Engineer: The target is large ribosomal subunit protein eL30 from Euryarchaeota.

Target sequence: MMDIGKSLRTAVKTGKVQFGSRQTLKSLKEREAELIILARNCPYNYRKEIEEKSEDVLIYPFDGSGKDLGILCGKPFIISSLSIADEGESDIIDLLSNSKR

Starting binder: MLSEEEKRRILEELLEALRVGRVPYDREIARKILEAIDKMGPEDADQFLDIYEAPHDSPRSKARNLLGFVLEVYERNRRR

The two are predicted to dock like this:
Amino acid sequence: MMDIGKSLRTAVKTGKVQFGSRQTLKSLKEREAELIILARNCPYNYRKEIEEKSEDVLIYPFDGSGKDLGILCGKPFIISSLSIADEGESDIIDLLSNSKR
Amino acid sequence: MLSEEEKRRILEELLEALRVGRVPYDREIARKILEAIDKMGPEDADQFLDIYEAPHDSPRSKARNLLGFVLEVYERNRRR
């Protein structure tokens, strides 16, 4: 299992990351999203809409719950999905683009 | 900016979640909640709603997650 936590936390600190499905959809509408991460238990209606509107934006299916994703991002709340517009100093986009996941 | 009605609704939903989830808070936490909600923007309100709608294991988990988010908004706005 790939450990993406350090890279993701670096993106949160140094880049532009939007948490939550409502903000992810806004990022897609504004064409800012470069990568989307979906928790396994992201609510179905949000997952469906994100997948329909993502076009060629990479969607990485995180093998964990929104609780797990929140912990991974160093946040005290559940994150059902997130979008990355700018990876900052992280390699998260390269890391996840090269994954077979 | 959120309207005063939107701020009041978020406060009421948070306090109800804390009551139902049996998550205690003291006067200092109450003050931080009020300051955070007063300074929330539309993006913060969206994220509050995302957390509210997320699948939680229990009413306590929901309350703790909503409170955790609001307190992070407080900390973020102290630096501005």

Analyst: Every structure and every effect on binding here is a computational prediction, not a measurement.

Engineer: The first step swaps binder Gly68 to Val, in helix 4. If built, would it beat the starting design at binding?

Analyst: Probably not; it is predicted to fall far short. Gly68 only grazes the target's Pro76. Valine presses against that proline, and binder Glu72 loses its salt bridge to target Lys75. There may be too little room for a branched side chain here, so the start remains the working design.

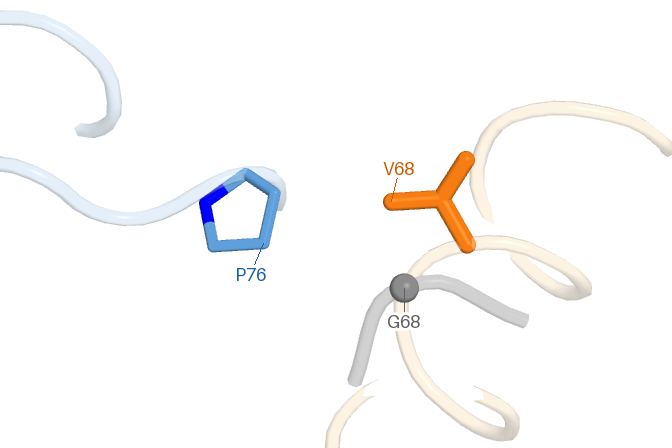
Gly68 to Val beside target Pro76, with the old residue in gray, the new one in orange and the target's residues in blue. Only one of the repeated predictions is pictured each time, with dashes for its possible hydrogen bonds; the text counts only contacts that most of the models share.

Engineer: What's the verdict on binder Glu53 to Gln, in helix 3?

Analyst: Unfavourable, with weaker predicted binding. Glu53 forms a salt bridge with target Arg22 and a hydrogen bond with target Tyr46. Glutamine, similar in shape but neutral, keeps only the hydrogen bond. New salt bridges elsewhere don't compensate, which suggests that the charge matters at this spot. Glu53 stays.

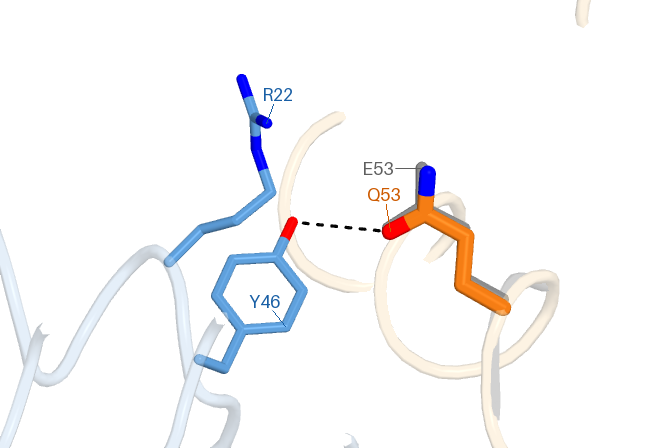
Glu53 to Gln, with target Arg22 and Tyr46.

Engineer: Does binder Asn65 to His, in helix 4, strengthen or weaken the complex?

Analyst: It strengthens it in the prediction, and His65 joins the working design. Both residues lie against target Phe77 and Ile78 and hydrogen-bond to the Ile78 backbone. Binder Glu72 also gains contact with target Pro76. The ring may fit this hydrophobic patch better, though its unchanged contacts don't establish that.

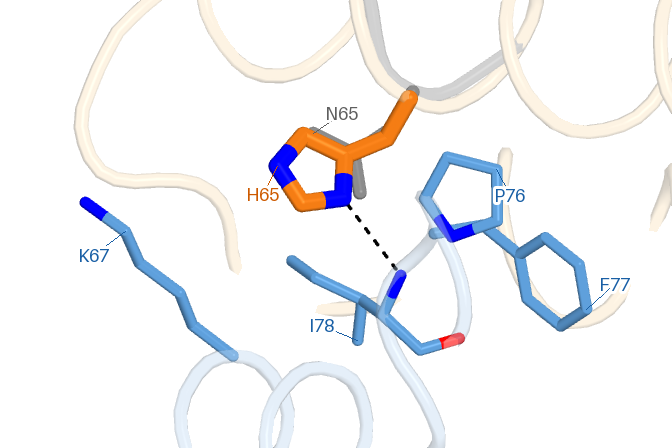
Asn65 to His, with target Lys67, Pro76, Phe77 and Ile78.

Engineer: Is binder Ile51 to Phe, in helix 3, worth pursuing?

Analyst: No, it is expected to bind far worse. Ile51 rests against target Phe77, whereas the variant has no reliable placement on the target. Both side chains are hydrophobic, so the likely trouble is fitting a large, rigid ring into the space isoleucine fills. Ile51 stays.

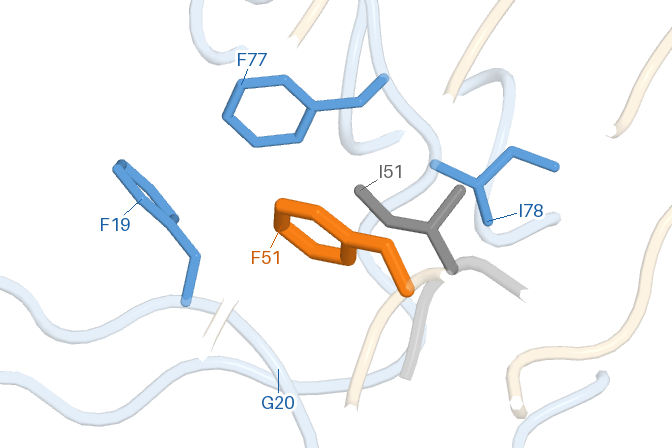
Ile51 to Phe, with target Phe19, Gly20, Phe77 and Ile78.

Engineer: Suppose the binder took Glu43 to Gln and Leu49 to Lys in helix 3, plus His65 to Lys. Would it beat the working design?

Analyst: Probably not; predicted binding is far weaker, and none is kept. Glu43 normally touches target Gln23, Leu49 lies along target Arg22, and His65 meets target Phe77 and Ile78. The variant finds no dependable binding position. Added positive charge near Arg22 could be repulsive, but no single swap can be blamed.

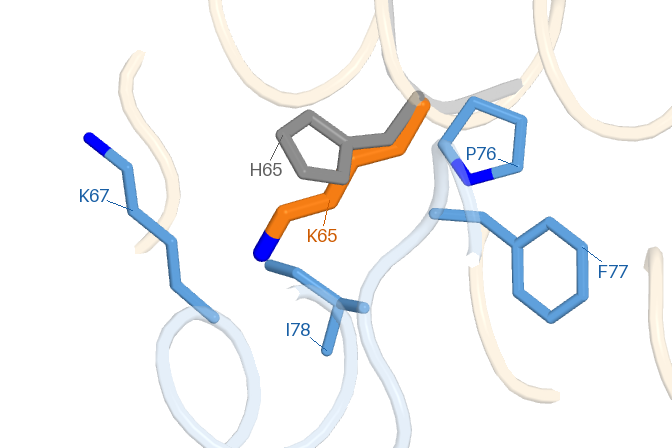
His65 to Lys, laid onto the earlier design's pose, with target Lys67, Pro76, Phe77 and Ile78.

Engineer: What's the verdict on Pro55 to Met, in a binder loop?

Analyst: Neutral. Computed binding is about the same, so Pro55 stays. Proline touches target Asn41 and Pro43, while methionine reaches target Lys67 and Ile78 instead. Neighbouring contacts shuffle too: binder Ile51 gains Ile78 as binder His56 loses it. It looks like an even trade.

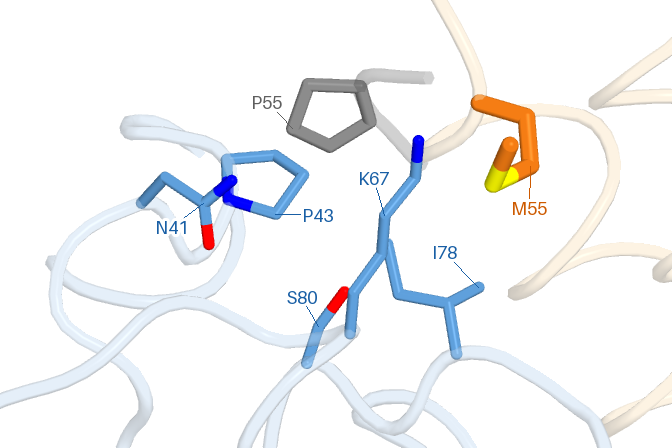
Pro55 to Met, with target Asn41, Pro43, Lys67 and Ile78.

Engineer: Does binder Asp57 to Gln, in the same loop, strengthen or weaken the complex?

Analyst: It weakens the modelled complex, so Asp57 stays. Aspartate just brushes target Lys67, whereas glutamine settles on target Ile78. Binder His56 loses its contact with Ile78, and binder His65 its hydrogen bond to that backbone. Glutamine may be displacing its neighbours, and removing a negative charge near the lysine may also cost something.

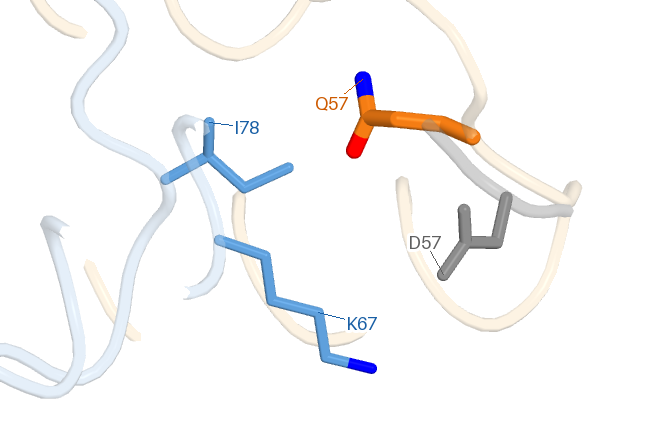
Asp57 to Gln, with target Lys67 and Ile78.

Engineer: Is binder Glu72 to Tyr, in helix 4, worth pursuing?

Analyst: Yes, it is predicted to bind far better, and Tyr72 enters the working design. Glutamate forms a salt bridge with target Lys75 and touches Pro76. Tyrosine spreads across target Lys75, Pro76 and Phe77. A broad aromatic ring suits the lysine's carbon chain and those two nonpolar rings. That packing apparently outweighs losing both the salt bridge and the hydrogen bond from binder His65 to target Ile78.

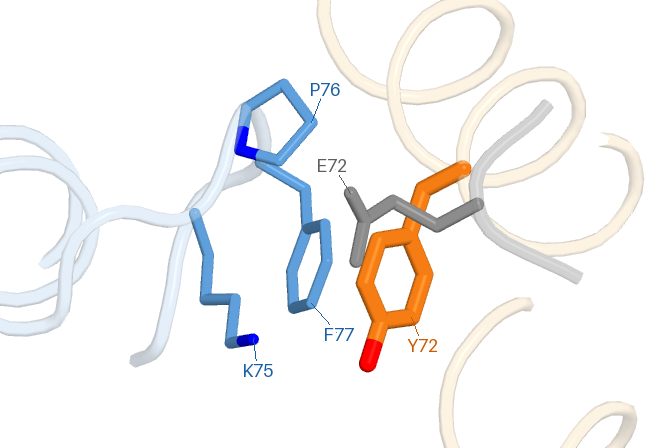
Glu72 to Tyr, with target Lys75, Pro76 and Phe77.

Engineer: If the binder were built with Glu43 to Asp, would it beat the working design?

Analyst: Probably not; it is predicted to fall short, so Glu43 stays. Aspartate keeps the contact with target Gln23, and adds a hydrogen bond to it and a salt bridge to target Lys26. Binder Asp46, however, stops packing against Gln23. The contacts don't clearly explain the decline, and extra polar bonds evidently don't guarantee a gain.

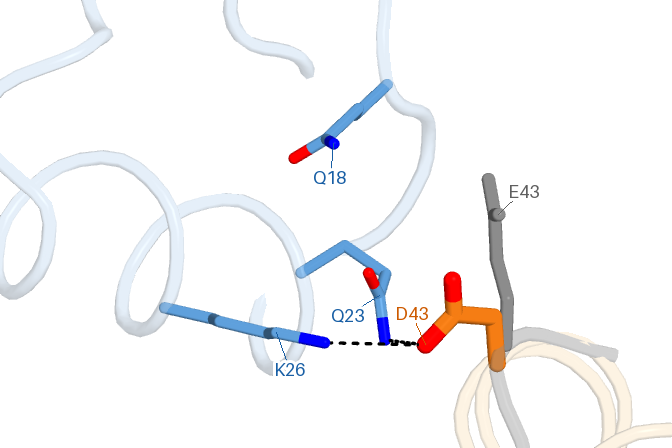
Glu43 to Asp, with target Gln18, Gln23 and Lys26.

Engineer: What's the verdict on binder Asp50 to Arg, in helix 3?

Analyst: Strongly unfavourable, with far weaker predicted binding. Asp50 nestles against target Gly20 and Arg22, hydrogen-bonds to the backbone of target Ser21 and Arg22, and forms a salt bridge with that arginine. A small acid suits this spot, where a target helix begins and exposes its backbone NH groups. The variant cannot be placed with confidence, plausibly because arginine is both too long and oppositely charged. Asp50 stays.

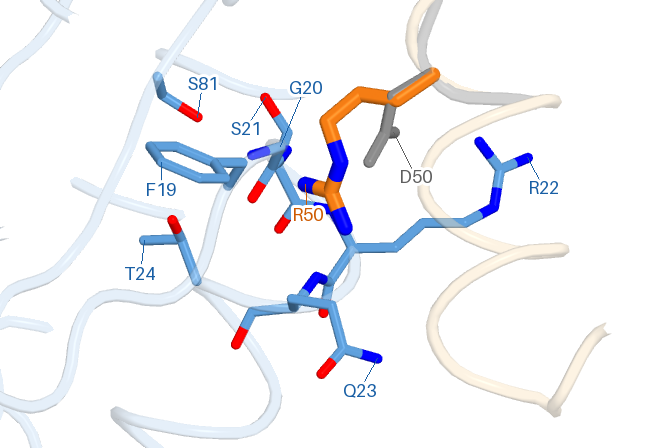
Asp50 to Arg, laid onto the earlier design's pose, with target Gly20, Ser21, Arg22 and their neighbours.

Engineer: Does binder His65 to Met strengthen or weaken the complex?

Analyst: It weakens it, by prediction, so His65 stays. Methionine keeps the contacts with target Phe77 and Ile78 and adds target Lys67. Histidine has no backbone hydrogen bond in the current working design, so losing one can't be the explanation. Perhaps a compact ring fits better than a flexible chain.

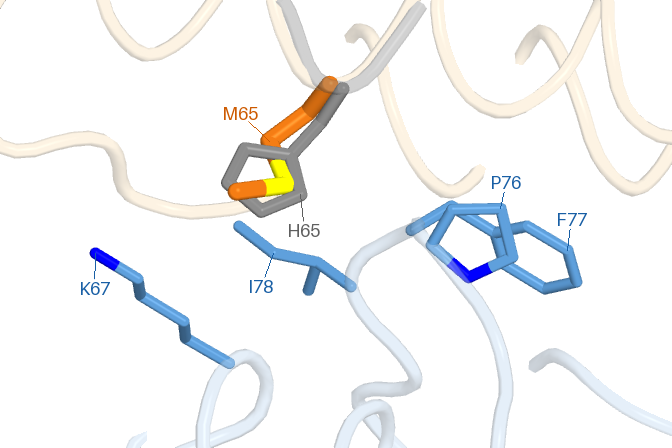
His65 to Met, with target Lys67, Pro76, Phe77 and Ile78.

Engineer: Is binder Ser61 to Asp, in helix 4, worth pursuing?

Analyst: Not for binding, which is predicted to be about the same. Ser61 has no lasting target contact. Aspartate forms a salt bridge with target Lys67, and binder Asp57 gains one as well. Pairing these charges may only repay the cost of taking them from water. Ser61 stays.

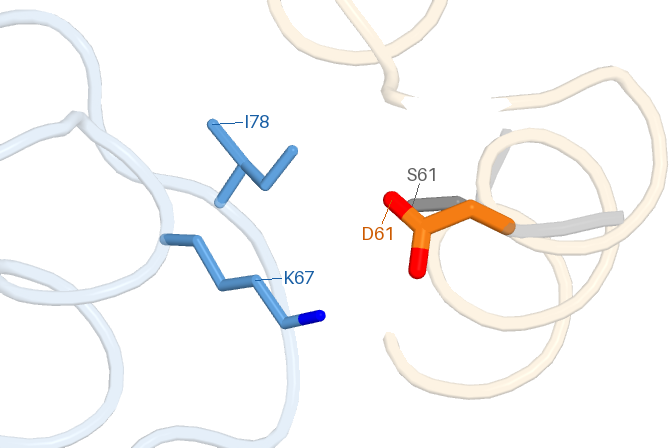
Ser61 to Asp, with target Lys67 and Ile78.

Engineer: Would a binder with Ile29 to Glu, in helix 2, beat the working design?

Analyst: Probably not; they are expected to be even. Neither residue keeps in contact with the target, which probably explains why such a large chemical change has so little effect. Ile29 stays.

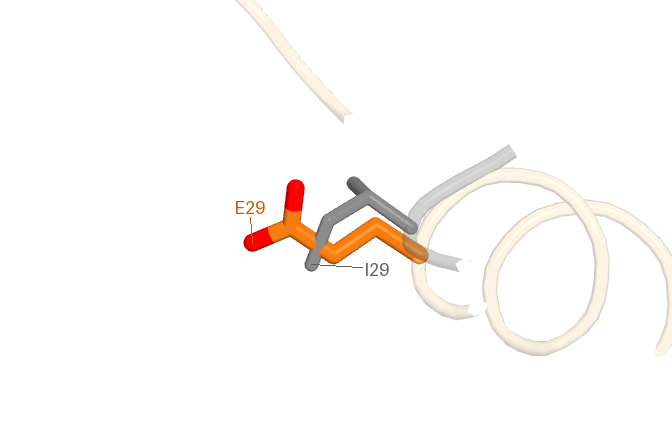
Ile29 to Glu, with no target residue near enough to be drawn.

Engineer: This step combines binder Met1 to Pro at the N-terminus, Glu12 to Asp in helix 1 and Gln47 to Val in helix 3. What's the verdict?

Analyst: Favourable: predicted binding improves, and all three join the working design. Positions 1 and 12 make no steady target contact before or after. Gln47 touches target Phe19, whereas valine meets target Phe77, and binder His65 regains its hydrogen bond to the target's Ile78 backbone. Hydrophobic packing by Val47 is a plausible source of the gain, but this step doesn't isolate it.

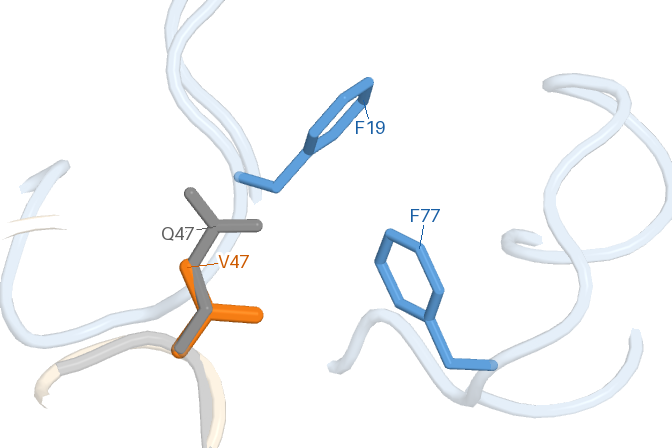
Gln47 to Val, with target Phe19 and Phe77.

Engineer: Do binder Glu43 to Leu, Asp46 to Leu and His65 to Trp together strengthen or weaken the complex?

Analyst: They greatly weaken the predicted complex, and none is kept. In the working design, both helix 3 acids touch target Gln23, with Asp46 hydrogen-bonding to it, and His65 sits against target Phe77 and Ile78. The variant has no trustworthy bound arrangement. Leucines may suit the polar patch poorly, or tryptophan may be too bulky; the effects can't be separated.

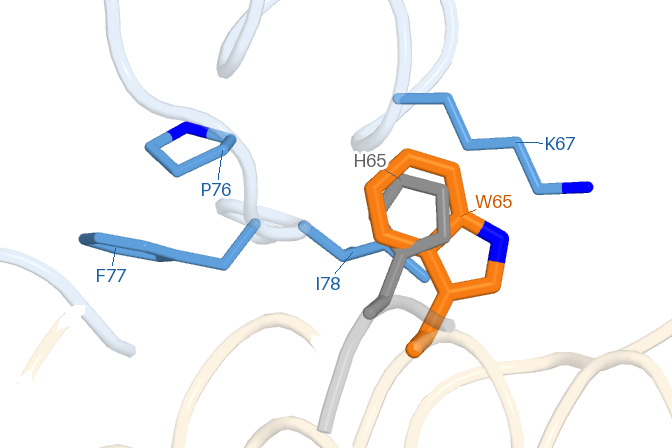
His65 to Trp, with target Lys67, Pro76, Phe77 and Ile78.

Engineer: Is binder Asp46 to Asn worth pursuing by itself?

Analyst: Not for binding; the prediction is essentially unchanged, and Asp46 stays. Asparagine keeps the contacts with target Arg22 and Gln23, including the hydrogen bond to Gln23. The charge here appears dispensable, unlike that of binder Glu53.

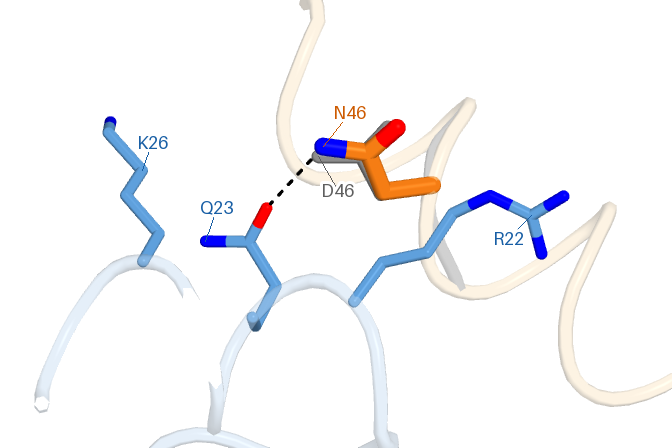
Asp46 to Asn, with target Arg22, Gln23 and Lys26.

Engineer: If the binder carried Glu43 to Gln, Asp46 to Ala and the loop swap His56 to Phe, would it beat the working design?

Analyst: Probably not; they are predicted to be even, so none is carried forward. Gln43 still touches target Gln23, and Phe56 meets target Ile78 as histidine does. Ala46 keeps target Arg22 but loses Gln23, while binder Ile51 and Ala54 gain contact with Ile78. These positions may be tolerant, or gains and losses may cancel.

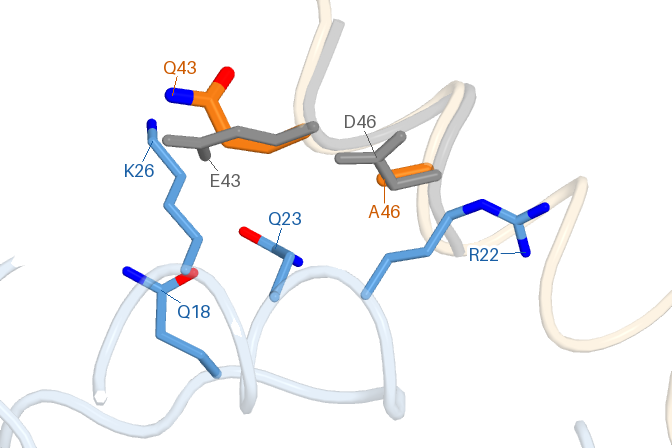
Asp46 to Ala and Glu43 to Gln, with target Gln18, Arg22, Gln23 and Lys26.

Engineer: Which design comes out best overall?

Analyst: The one carrying Asn65 to His, Glu72 to Tyr, Met1 to Pro, Glu12 to Asp and Gln47 to Val. It is predicted to bind far better than the start, with a confidently modelled interface.

Final binder: PLSEEEKRRILDELLEALRVGRVPYDREIARKILEAIDKMGPEDADVFLDIYEAPHDSPRSKARHLLGFVLYVYERNRRR

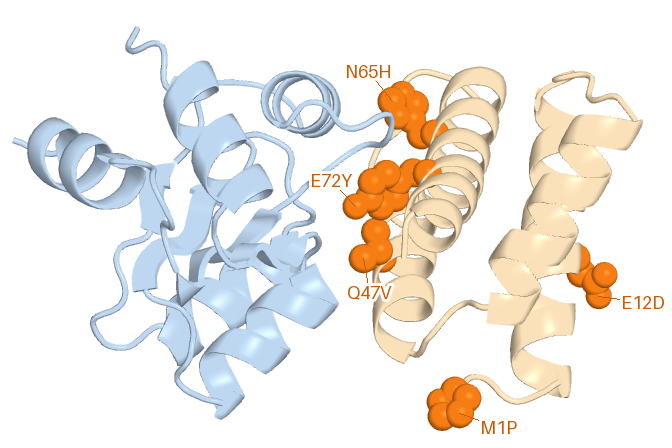
The whole final complex, with the target pale blue, the binder pale orange and side chains that differ from the start as orange spheres.

Engineer: So what does this target want from a binder?

Analyst: The predictions favour acids facing target Arg22 and well-fitted packing around target Phe77. On the binder, that means a short acid at position 50 to meet the exposed helix backbone, and a negative charge at 53. Across the target's Lys75 to Ile78 loop, they favour tyrosine at 72, histidine over asparagine or methionine at 65, isoleucine at 51 and possibly valine at 47.

They argue against added bulk at binder positions 51 and 68, arginine at 50, glutamine at 53 or 57, and shortening Glu43 to Asp. Positions 46, 55 and 61 look more forgiving. Extra salt bridges to target Lys26 or Lys67 bring no predicted gain, while the largest predicted improvement comes from trading a salt bridge for aromatic packing.